# Fitting an antibody to a YdeI/OmpD-associated protein

How can an antibody cover exposed aromatic rings without stranding the polar groups between them? Burying nonpolar surface is favorable, but a buried amide or charge needs a partner to replace the water it loses. Our site, on a protein of the Bacteriocin-protection, YdeI or OmpD-Associated family, mixes all of these across helices and loops.

The target sequence: MPDDIRKALKDRGLYGKYEERPPYQQNDYIGWIDQAKREGTRDKRIRHMLDELEAGGLYMKTRWTG

The starting antibody Fv: VH: QVQLQQPGAELVKPGASVKLSCKASGYTFIPAWYHWVKQRPGRGLEWIGRILPHIGLTKYNEKFKSKATLTVDKPSSTAYMQLSSLTSEDSAVYYCARNDVGSPVLIDYWGQGTTVTVSS VL: QAVVTQESALTTSPGETVTLTCRSSTGAVKKSNYANWVQEKPDHLFTGLIGGTSNRAPGVPARFSGSLIGNKAALTITGAQTEDEAIYFCALLYNNVAVFGGGTKLTVL

Backbone model:
């Protein structure tokens, strides 16, 4: 896990919620964030992941039923 | 019903490129993964990669990273795969497949495939 | 790279229970490998059956079930029917890369 993503998860208290996700979702979030070519896009994608983890029931802008 | 429309056949020359299309249709617009799979006679299935067009997420099998490029045209709900520098090893049936994001089934709706023939 | 291995062929009869297996070269198949089962019928007709080890796709008959058995993923057909004669592929996920097995040809006589 990249250090900036780990810090962002910990700063928002969402590391536990991230670890509760299926491994494929965890890998998709990291892969999606790392595919960003620009730092601004990377930060937006980190925020998007955090927002979905906080809300629950969402994965990549789609309802997820667990 | 979700349906994936693919052209039946493409005849191409060695060294050329081809862009295969996969048009999705159905009664709802929901975010979906589009997968591409290669089938050669007697060789089974090889997963090439997938794209989630709504958020721009891609994943490739490393074997195909230099051969295939996946794109999507969101307004027309069409997934594309471009194959470059074609050789006889690229002669195969290429399937597109789709699954809904969040579904436990990763590859559930399949097209009929496009037969690509690379003739020398 | 990981190799996914399936029985090349199996024969069963209508009404019988048959189990197809899917082995990973990397060790025991786990839930994190997110096993999928796909049916191929003649003329390249592919249908997804099972994903995430045990979850049936919508419209798939209840006689198809998926599980983990003895370090392998398994597809069980309880009460096989003649229309179940097909080739069955499993796919296992490794860091979100899917790897297909070689397929099992199921004959129902």
């Amino acid at each position: 896990m990249p250090d900036d993503i780990r810090k962002a998860l910990k700063d928002r208290g969402l590391y536990g919620k991230y670890e509760e996700r299926p491994p494929y979702q965890q890998n998709d979030y990291i892969g999606w964030i790392d595919q960003a070519k620009r730092e601004g896009t990377r930060d937006k994608r980190i925020r998007h992941m955090l927002d979905e983890l906080e809300a629950g029931g969402l994965y990549m802008k789609t309802r997820w039923t667990g | 019903q979700v349906q994936l429309q693919q052209p039946g056949a493409e005849l191409v020359k060695p060294g050329a490129s081809v862009k295969l299309s996969c048009k999705a249709s159905g009664y709802t617009f929901i975010p979906a993964w589009y997968h591409w799979v290669k089938q050669r006679p007697g060789r089974g299935l090889e997963w090439i990669g997938r794209i989630l067009p709504h958020i721009g997420l891609t994943k490739y099998n490393e074997k195909f990273k230099s051969k295939a490029t996946l794109t999507v045209d969101k307004p027309s709900s069409t997934a594309y795969m471009q194959l470059s520098s074609l050789t006889s090893e690229d002669s195969a049936v290429y399937y597109c497949a789709r699954n809904d994001v969040g579904s436990p089934v990763l590859i559930d709706y399949w097209g009929q495939g496009t037969t690509v023939t690379v003739s020398s | 790279q990981a190799v996914v291995t399936q029985e090349s062929a199996l024969t069963t009869s209508p009404g019988e229970t048959v189990t197809l297996t899917c082995r990973s070269s990397t060790g025991a198949v786990k839930k994190s490998n997110y096993a999928n089962w796909v049916q191929e019928k003649p003329d390249h007709l592919f249908t997804g059956l099972i994903g995430g080890t045990s979850n049936r796709a919508p419209g798939v008959p209840a006689r198809f079930s998926g599980s983990l058995i003895g370090n392998k993923a398994a597809l069980t057909i309880t009460g096989a029917q003649t229309e179940d004669e097909a080739i069955y592929f499993c796919a296992l996920l490794y860091n979100n890369v899917a790897v297909f097995g070689g397929g099992t040809k199921l004959t129902v006589l």

Numbering runs sequentially along each chain, without an antibody numbering scheme. Every structure and every verdict on binding comes from computation, and none is measured.

## 1. Heavy H54Y and T58V

What happens with H54Y and T58V together in heavy CDR2? Predicted affinity is lower. One ring grows and a neighboring threonine loses its hydroxyl, but neither antibody can be placed reliably on the target, so contacts offer no explanation. The start remains our working design.

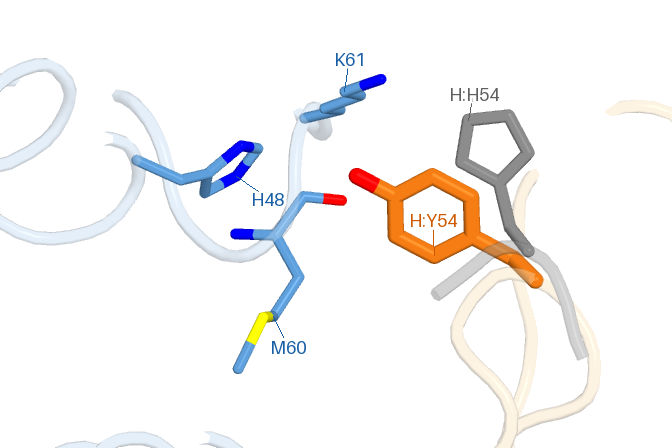
Heavy H54Y is shown with the old side chain in gray, the new one in orange, and target H48, M60 and K61 in blue. In every panel, a dashed line is a polar contact in that particular model; a bond that most other predictions lack is treated as absent in the text.

## 2. Light Y34R

Suppose light CDR1 trades a ring for a positive charge, through Y34R? The edit is predicted to be harmful, and tyrosine stays. With the binding pose still uncertain, we cannot tell whether the ring is missed or the charge unwelcome.

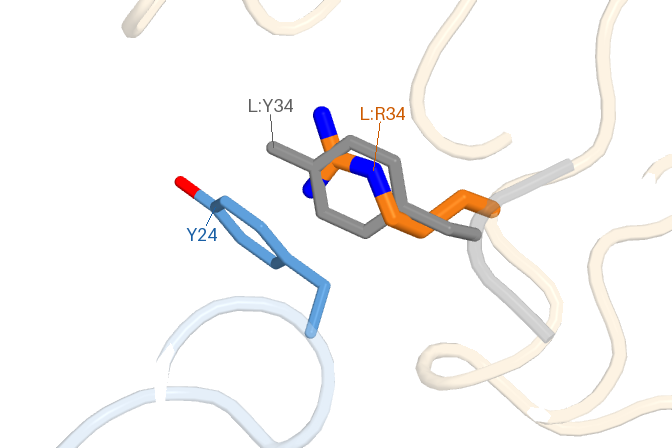
Light Y34R is shown with target Y24.

## 3. Heavy L57V

Does a single carbon matter, as in heavy CDR2's L57V? This mutant is a poorer predicted binder and is dropped. Valine's shorter reach could be responsible, though there is no dependable pose to confirm it.

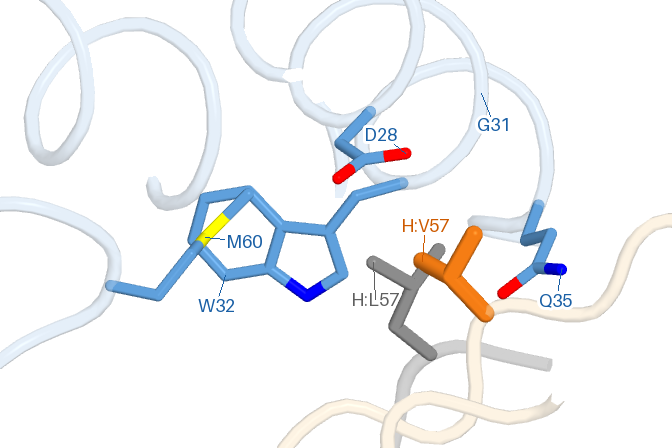
Heavy L57V appears with target D28, G31, W32, Q35 and M60.

## 4. Heavy A32G and I55L

What about A32G in heavy CDR1 with I55L in heavy CDR2? The pair is expected to reduce affinity, so neither is kept. Glycine loosens a backbone and leucine moves a branch point, but the unsettled pose leaves the cause open.

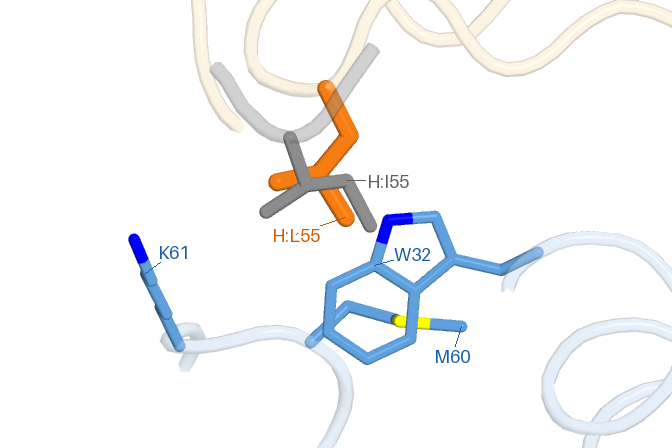
Heavy I55L is drawn with target W32, M60 and K61.

## 5. Heavy G102Y and light N96Y

How does a new tyrosine in each CDR3 fare, with heavy G102Y and light N96Y? Predicted affinity is lower, and we stay with the start. Both edits add aromatic bulk, yet the antibody still finds no convincing position on the target.

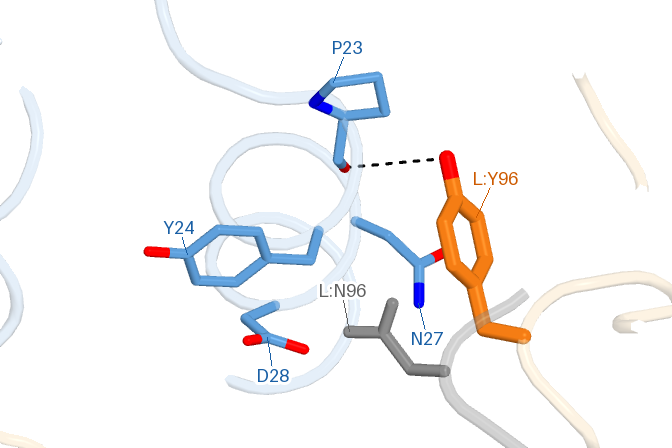
Light N96Y is shown with target P23, Y24, N27 and D28.

## 6. Heavy I55F and T58F

And if phenylalanines enter heavy CDR2, as I55F and T58F? Predicted affinity is about the same. The added nonpolar surface does not settle the pose, and the edits are not carried forward.

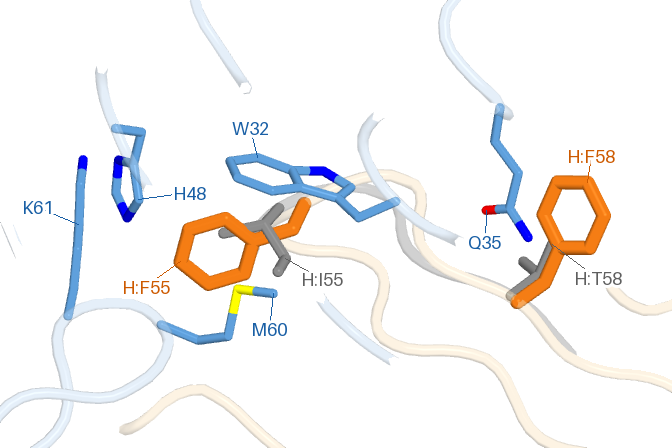
Heavy I55F and T58F appear with target W32, Q35, H48, M60 and K61.

## 7. Heavy G102H

What does G102H do on its own in heavy CDR3? It gives a better predicted binder, which becomes the working design. We now have a pose to read, although the histidine makes no consistent contact with the target. Perhaps replacing glycine restricts the loop's shape. Tyrosine would restrict it too, so either the particular side chain matters or the accompanying light edit masked a benefit in mutant 5.

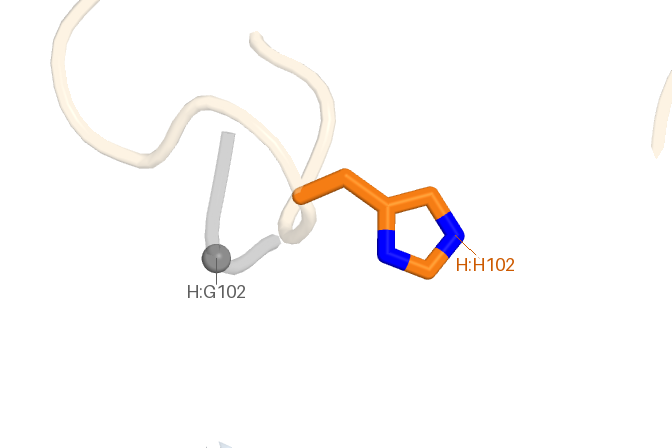
Heavy G102H is shown with the old binder laid onto the new pose and no target residue near enough to draw.

## 8. Heavy P104L, light S32A and Y34K

What follows from P104L in heavy CDR3, with S32A and Y34K in light CDR1? Predicted affinity is far lower, and all are discarded. In the working design, heavy P104 rests against target Y24, light S32 against target P23, and light Y34 against both. The mutant loses its reliable pose altogether. Disturbing this shared patch of ring packing plausibly explains the loss, but we cannot blame any single edit.

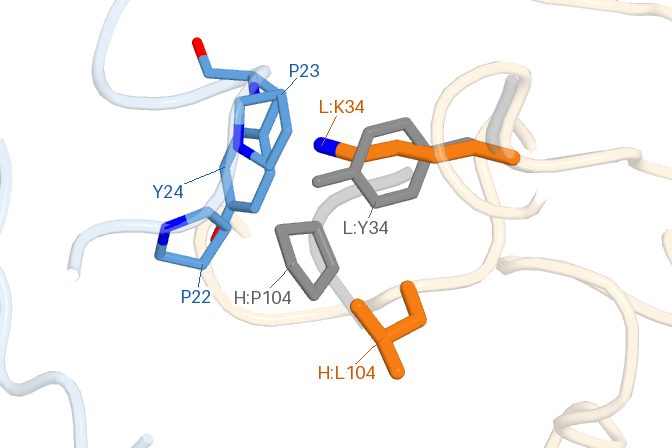
Light Y34K and heavy P104L are shown with target P22, P23 and Y24, the mutant laid onto the earlier design's pose.

## 9. Heavy V101M and light S32Q

What do longer side chains bring, with V101M in heavy CDR3 and S32Q in light CDR1? Together they are expected to enhance affinity, and both join the working design. Heavy V101 meets only target T62, whereas methionine also reaches target Y59. Light Q32 lies against target P23, as serine does.

A flexible, sulfur-bearing chain suits an aromatic neighbor, which may outweigh a lost hydrogen bond between the heavy G56 backbone and target Q35. Still, the credit belongs to the pair.

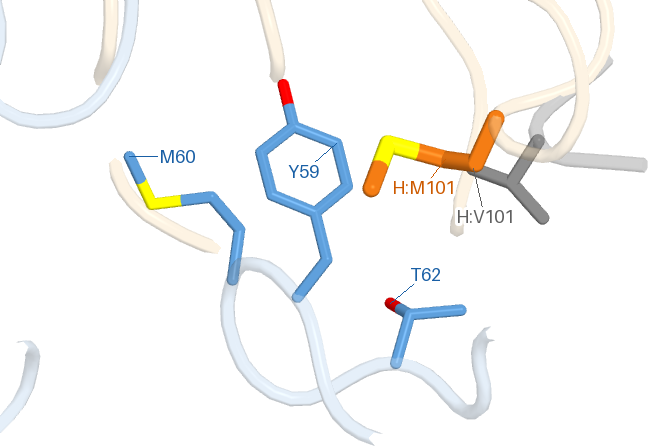
Heavy V101M is drawn with target Y59, M60 and T62.

## 10. Heavy H54S and L57W

Suppose heavy CDR2 shrinks at one position and grows at another, through H54S and L57W? The combination is predicted to be harmful and is set aside. Serine keeps histidine's hydrogen bond to the target M60 backbone and adds one to target T62. Tryptophan extends leucine's coverage of target D28 and W32 to G31 and M60, and hydrogen-bonds to target Q35. The heavy M101 backbone also gains a bond to target Y24.

The cost may lie nearby. Hydrogen bonds vanish between the heavy I55 backbone and target W32, and between heavy T58 and target Q35, while heavy P104 leaves target Y24. We have to judge the whole interface.

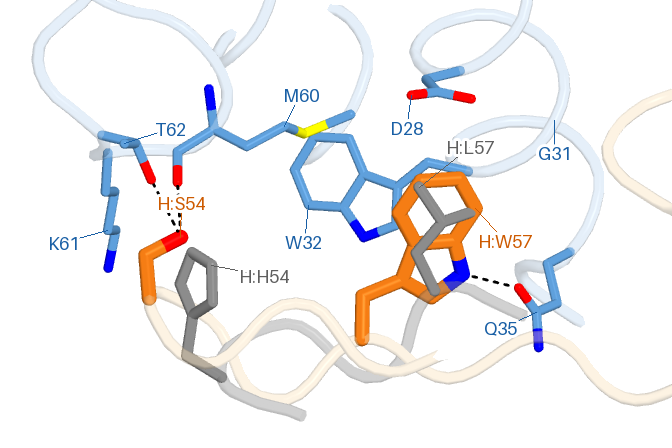
Heavy L57W and H54S appear with target D28, G31, W32, Q35, M60, K61 and T62.

## 11. Heavy W33R and L57W, light A98V

What if heavy L57W comes instead with W33R in heavy CDR1 and A98V in light CDR3? Predicted affinity is far higher, and this becomes the working design. Where heavy W33 only leans on target D28, arginine forms a salt bridge with it and a hydrogen bond to target Y59. Heavy W57 again spans target D28, G31, W32 and M60 and bonds to Q35. Light position 98 has no lasting target contact before or after.

Elsewhere, heavy H54 gains contact with target T62, and heavy H102 with target W64 and the R63 backbone. Heavy R50 gives up its own bridge to target D28, and heavy I55 releases target W32. A well-placed counter-charge beside a broad ring is a likely explanation, though these edits are not separated.

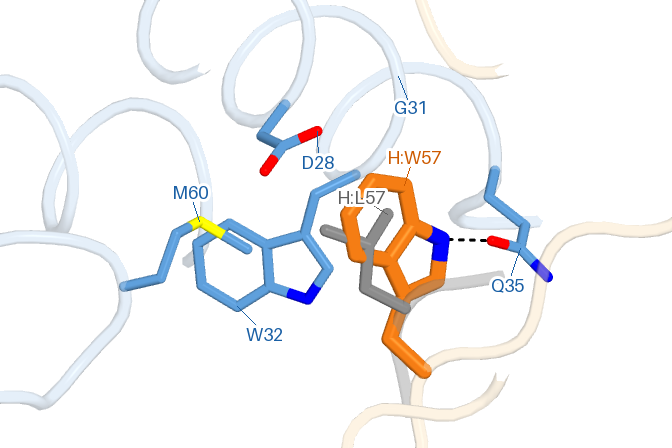
Heavy L57W is shown with target D28, G31, W32, Q35 and M60.

## 12. Heavy W57L and M101V

What happens when heavy W57L and M101V restore the starting residues? The mutant is a much poorer predicted binder, so tryptophan and methionine stay. Leucine still covers target D28, G31 and W32 but misses M60 and the bond to Q35. Valine only grazes target Y24, Y59 and T62, where methionine sits against Y59.

Heavy R50 regains its salt bridge and other heavy CDR2 contacts appear, but light CDR1 loses its hold on target P23. Reach seems to matter at one or both edited positions.

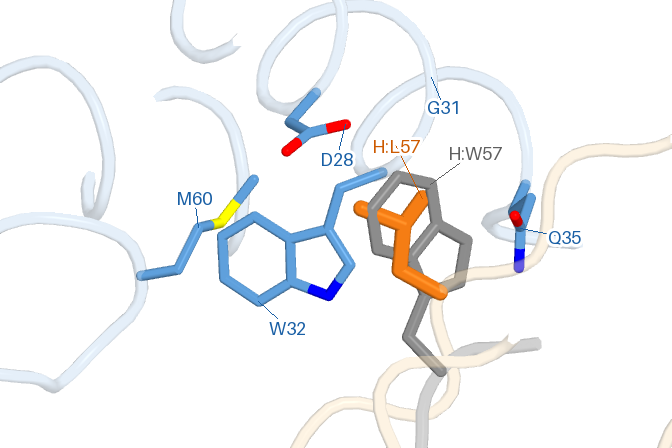
Heavy W57L is drawn with target D28, G31, W32, Q35 and M60.

## 13. Light Y34G and L93N

How does the light chain take Y34G in CDR1 and L93N in CDR3? The pair is predicted to be harmless, with no gain to carry forward. Glycine gives up tyrosine's packing against target P23 and Y24 and its bond to the Y24 backbone. Light position 93 shifts from brushing target Y24 to brushing N27, while light N95 and N96 lose contacts with that asparagine.

New hydrogen bonds may compensate: light Q32 reaches target Q26 and the P23 backbone, and the heavy H102 backbone reaches target Y24. The ring looks dispensable here, so the earlier losses with arginine and lysine could reflect their charge or their different surroundings.

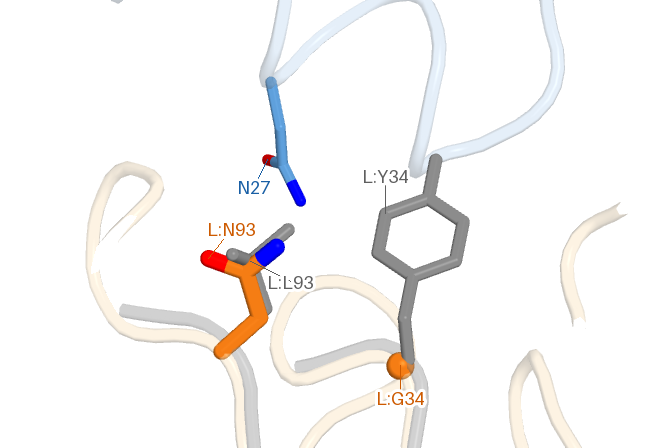
Light Y34G and L93N are shown with target N27, the old binder laid onto the new pose.

## 14. Heavy R50I and W57F

What comes of R50I and W57F in heavy CDR2? They are expected to reduce affinity sharply and are rejected. Isoleucine loses arginine's marginal contact with target D28. Phenylalanine touches target G31, W32 and Q35, but leaves D28 and M60 and has no indole NH to donate a hydrogen bond.

Although heavy I55 gains contacts, heavy H54, light Y34 and light N95 lose some. Tryptophan's size and donor may both count, but removing a positive charge near target D28 could also contribute.

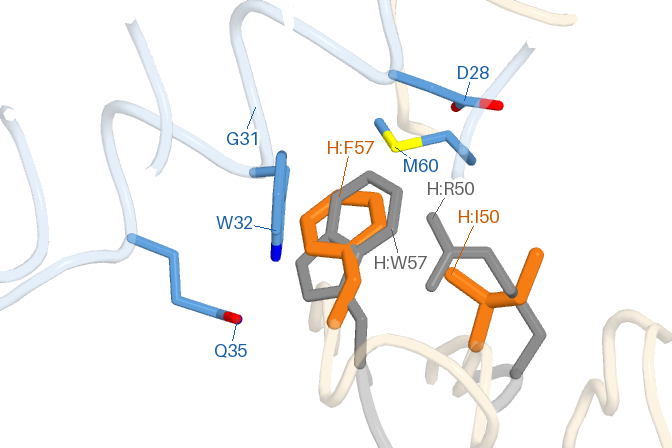
Heavy W57F and R50I appear with target D28, G31, W32, Q35 and M60.

## 15. Heavy H54S and D108A

How does heavy H54S fare alongside D108A in heavy CDR3? Predicted affinity is essentially unchanged, and the working design stands. Serine preserves the bond to the target M60 backbone but loses histidine's contact with T62, while heavy I55 settles against target W32 and M60. Heavy position 108 has no regular target partner either way. The backbone bond may therefore matter more than the ring at heavy position 54.

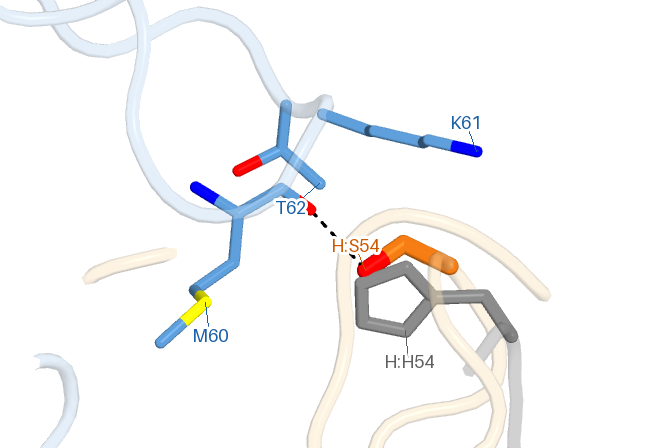
Heavy H54S is shown with target M60, K61 and T62.

## 16. Light N95D

Does a negative charge in light CDR3, from N95D, make a difference? The edit is predicted to be harmless, though it is not adopted. Both side chains lie against target N27, suggesting that this contact depends more on their similar shape than on charge.

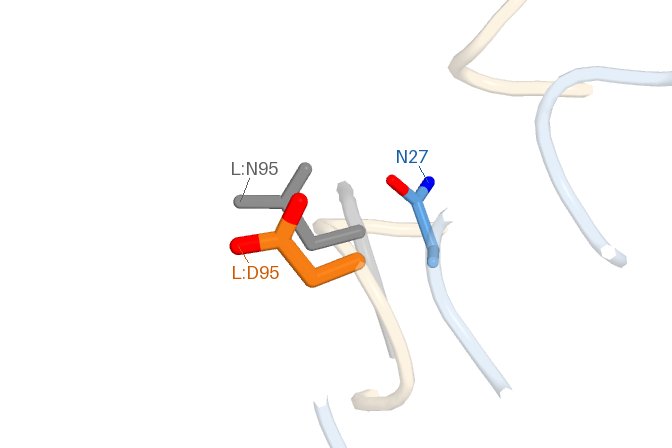
Light N95D is drawn with target N27.

## 17. Heavy I30T and I55V

What about trimming isoleucines, with I30T in heavy CDR1 and I55V in heavy CDR2? The mutant is a comparable predicted binder, so we keep the working design. Neither residue at heavy position 30 steadily engages the target. Valine retains the contact with target K61 and adds M60. Heavy R50 bridges to target D28 and heavy M101 reaches target T62, while heavy H102 loses target W64. These shifts apparently balance.

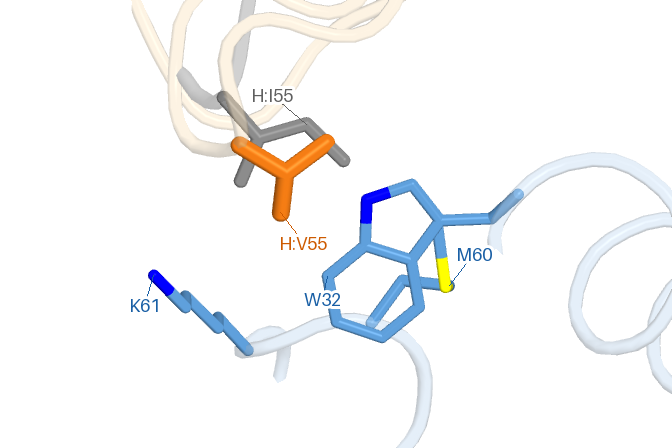
Heavy I55V appears with target W32, M60 and K61.

## The resulting design

The best design overall is mutant 11, a far better predicted binder than the start, with an interface modelled at moderate confidence. It carries heavy W33R, L57W, V101M and G102H, plus light S32Q and A98V.

Its sequence: VH: QVQLQQPGAELVKPGASVKLSCKASGYTFIPARYHWVKQRPGRGLEWIGRILPHIGWTKYNEKFKSKATLTVDKPSSTAYMQLSSLTSEDSAVYYCARNDMHSPVLIDYWGQGTTVTVSS VL: QAVVTQESALTTSPGETVTLTCRSSTGAVKKQNYANWVQEKPDHLFTGLIGGTSNRAPGVPARFSGSLIGNKAALTITGAQTEDEAIYFCALLYNNVVVFGGGTKLTVL

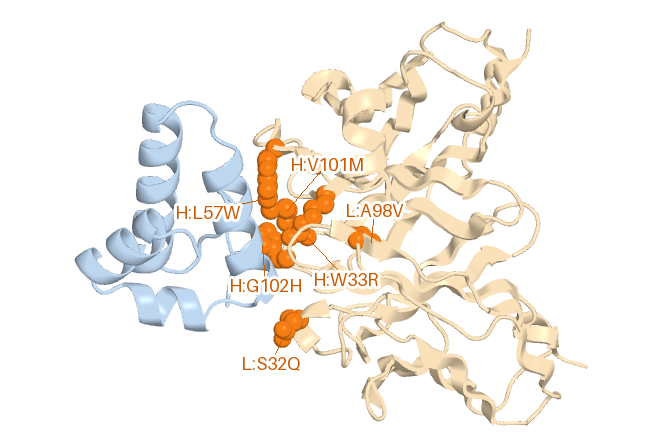
The whole final complex is shown with the target in pale blue, the binder in pale orange, and side chains that differ from the start as orange spheres.

So what does this target want? The predictions favor an interface led by the heavy chain, with polar partners built into its packing. At heavy position 57 that means a broad ring with a hydrogen-bond donor, covering the target helix around G31 and W32 and reaching Q35. At heavy 33 it means a positive side chain for target D28 and Y59, and at heavy 101 a long, flexible nonpolar one against Y59. These preferences are inferred from combined edits. Only histidine at heavy 102 is predicted to help in isolation, and in the final model it engages target T62, R63 and W64.

The edges look more forgiving. Heavy 54 can bond to the target M60 backbone as histidine or serine, and heavy 55 accepts a smaller branched residue. The light chain meets target P23, Y24, N27 and D28 through positions 32, 34, 95 and 96, with some room for rearrangement.

The predictions argue against positive charge at light 34 and against changing the heavy and light contacts around target P23 and Y24 all at once. They also strongly disfavor shrinking heavy W57 while either shortening heavy M101 or removing the charge of heavy R50.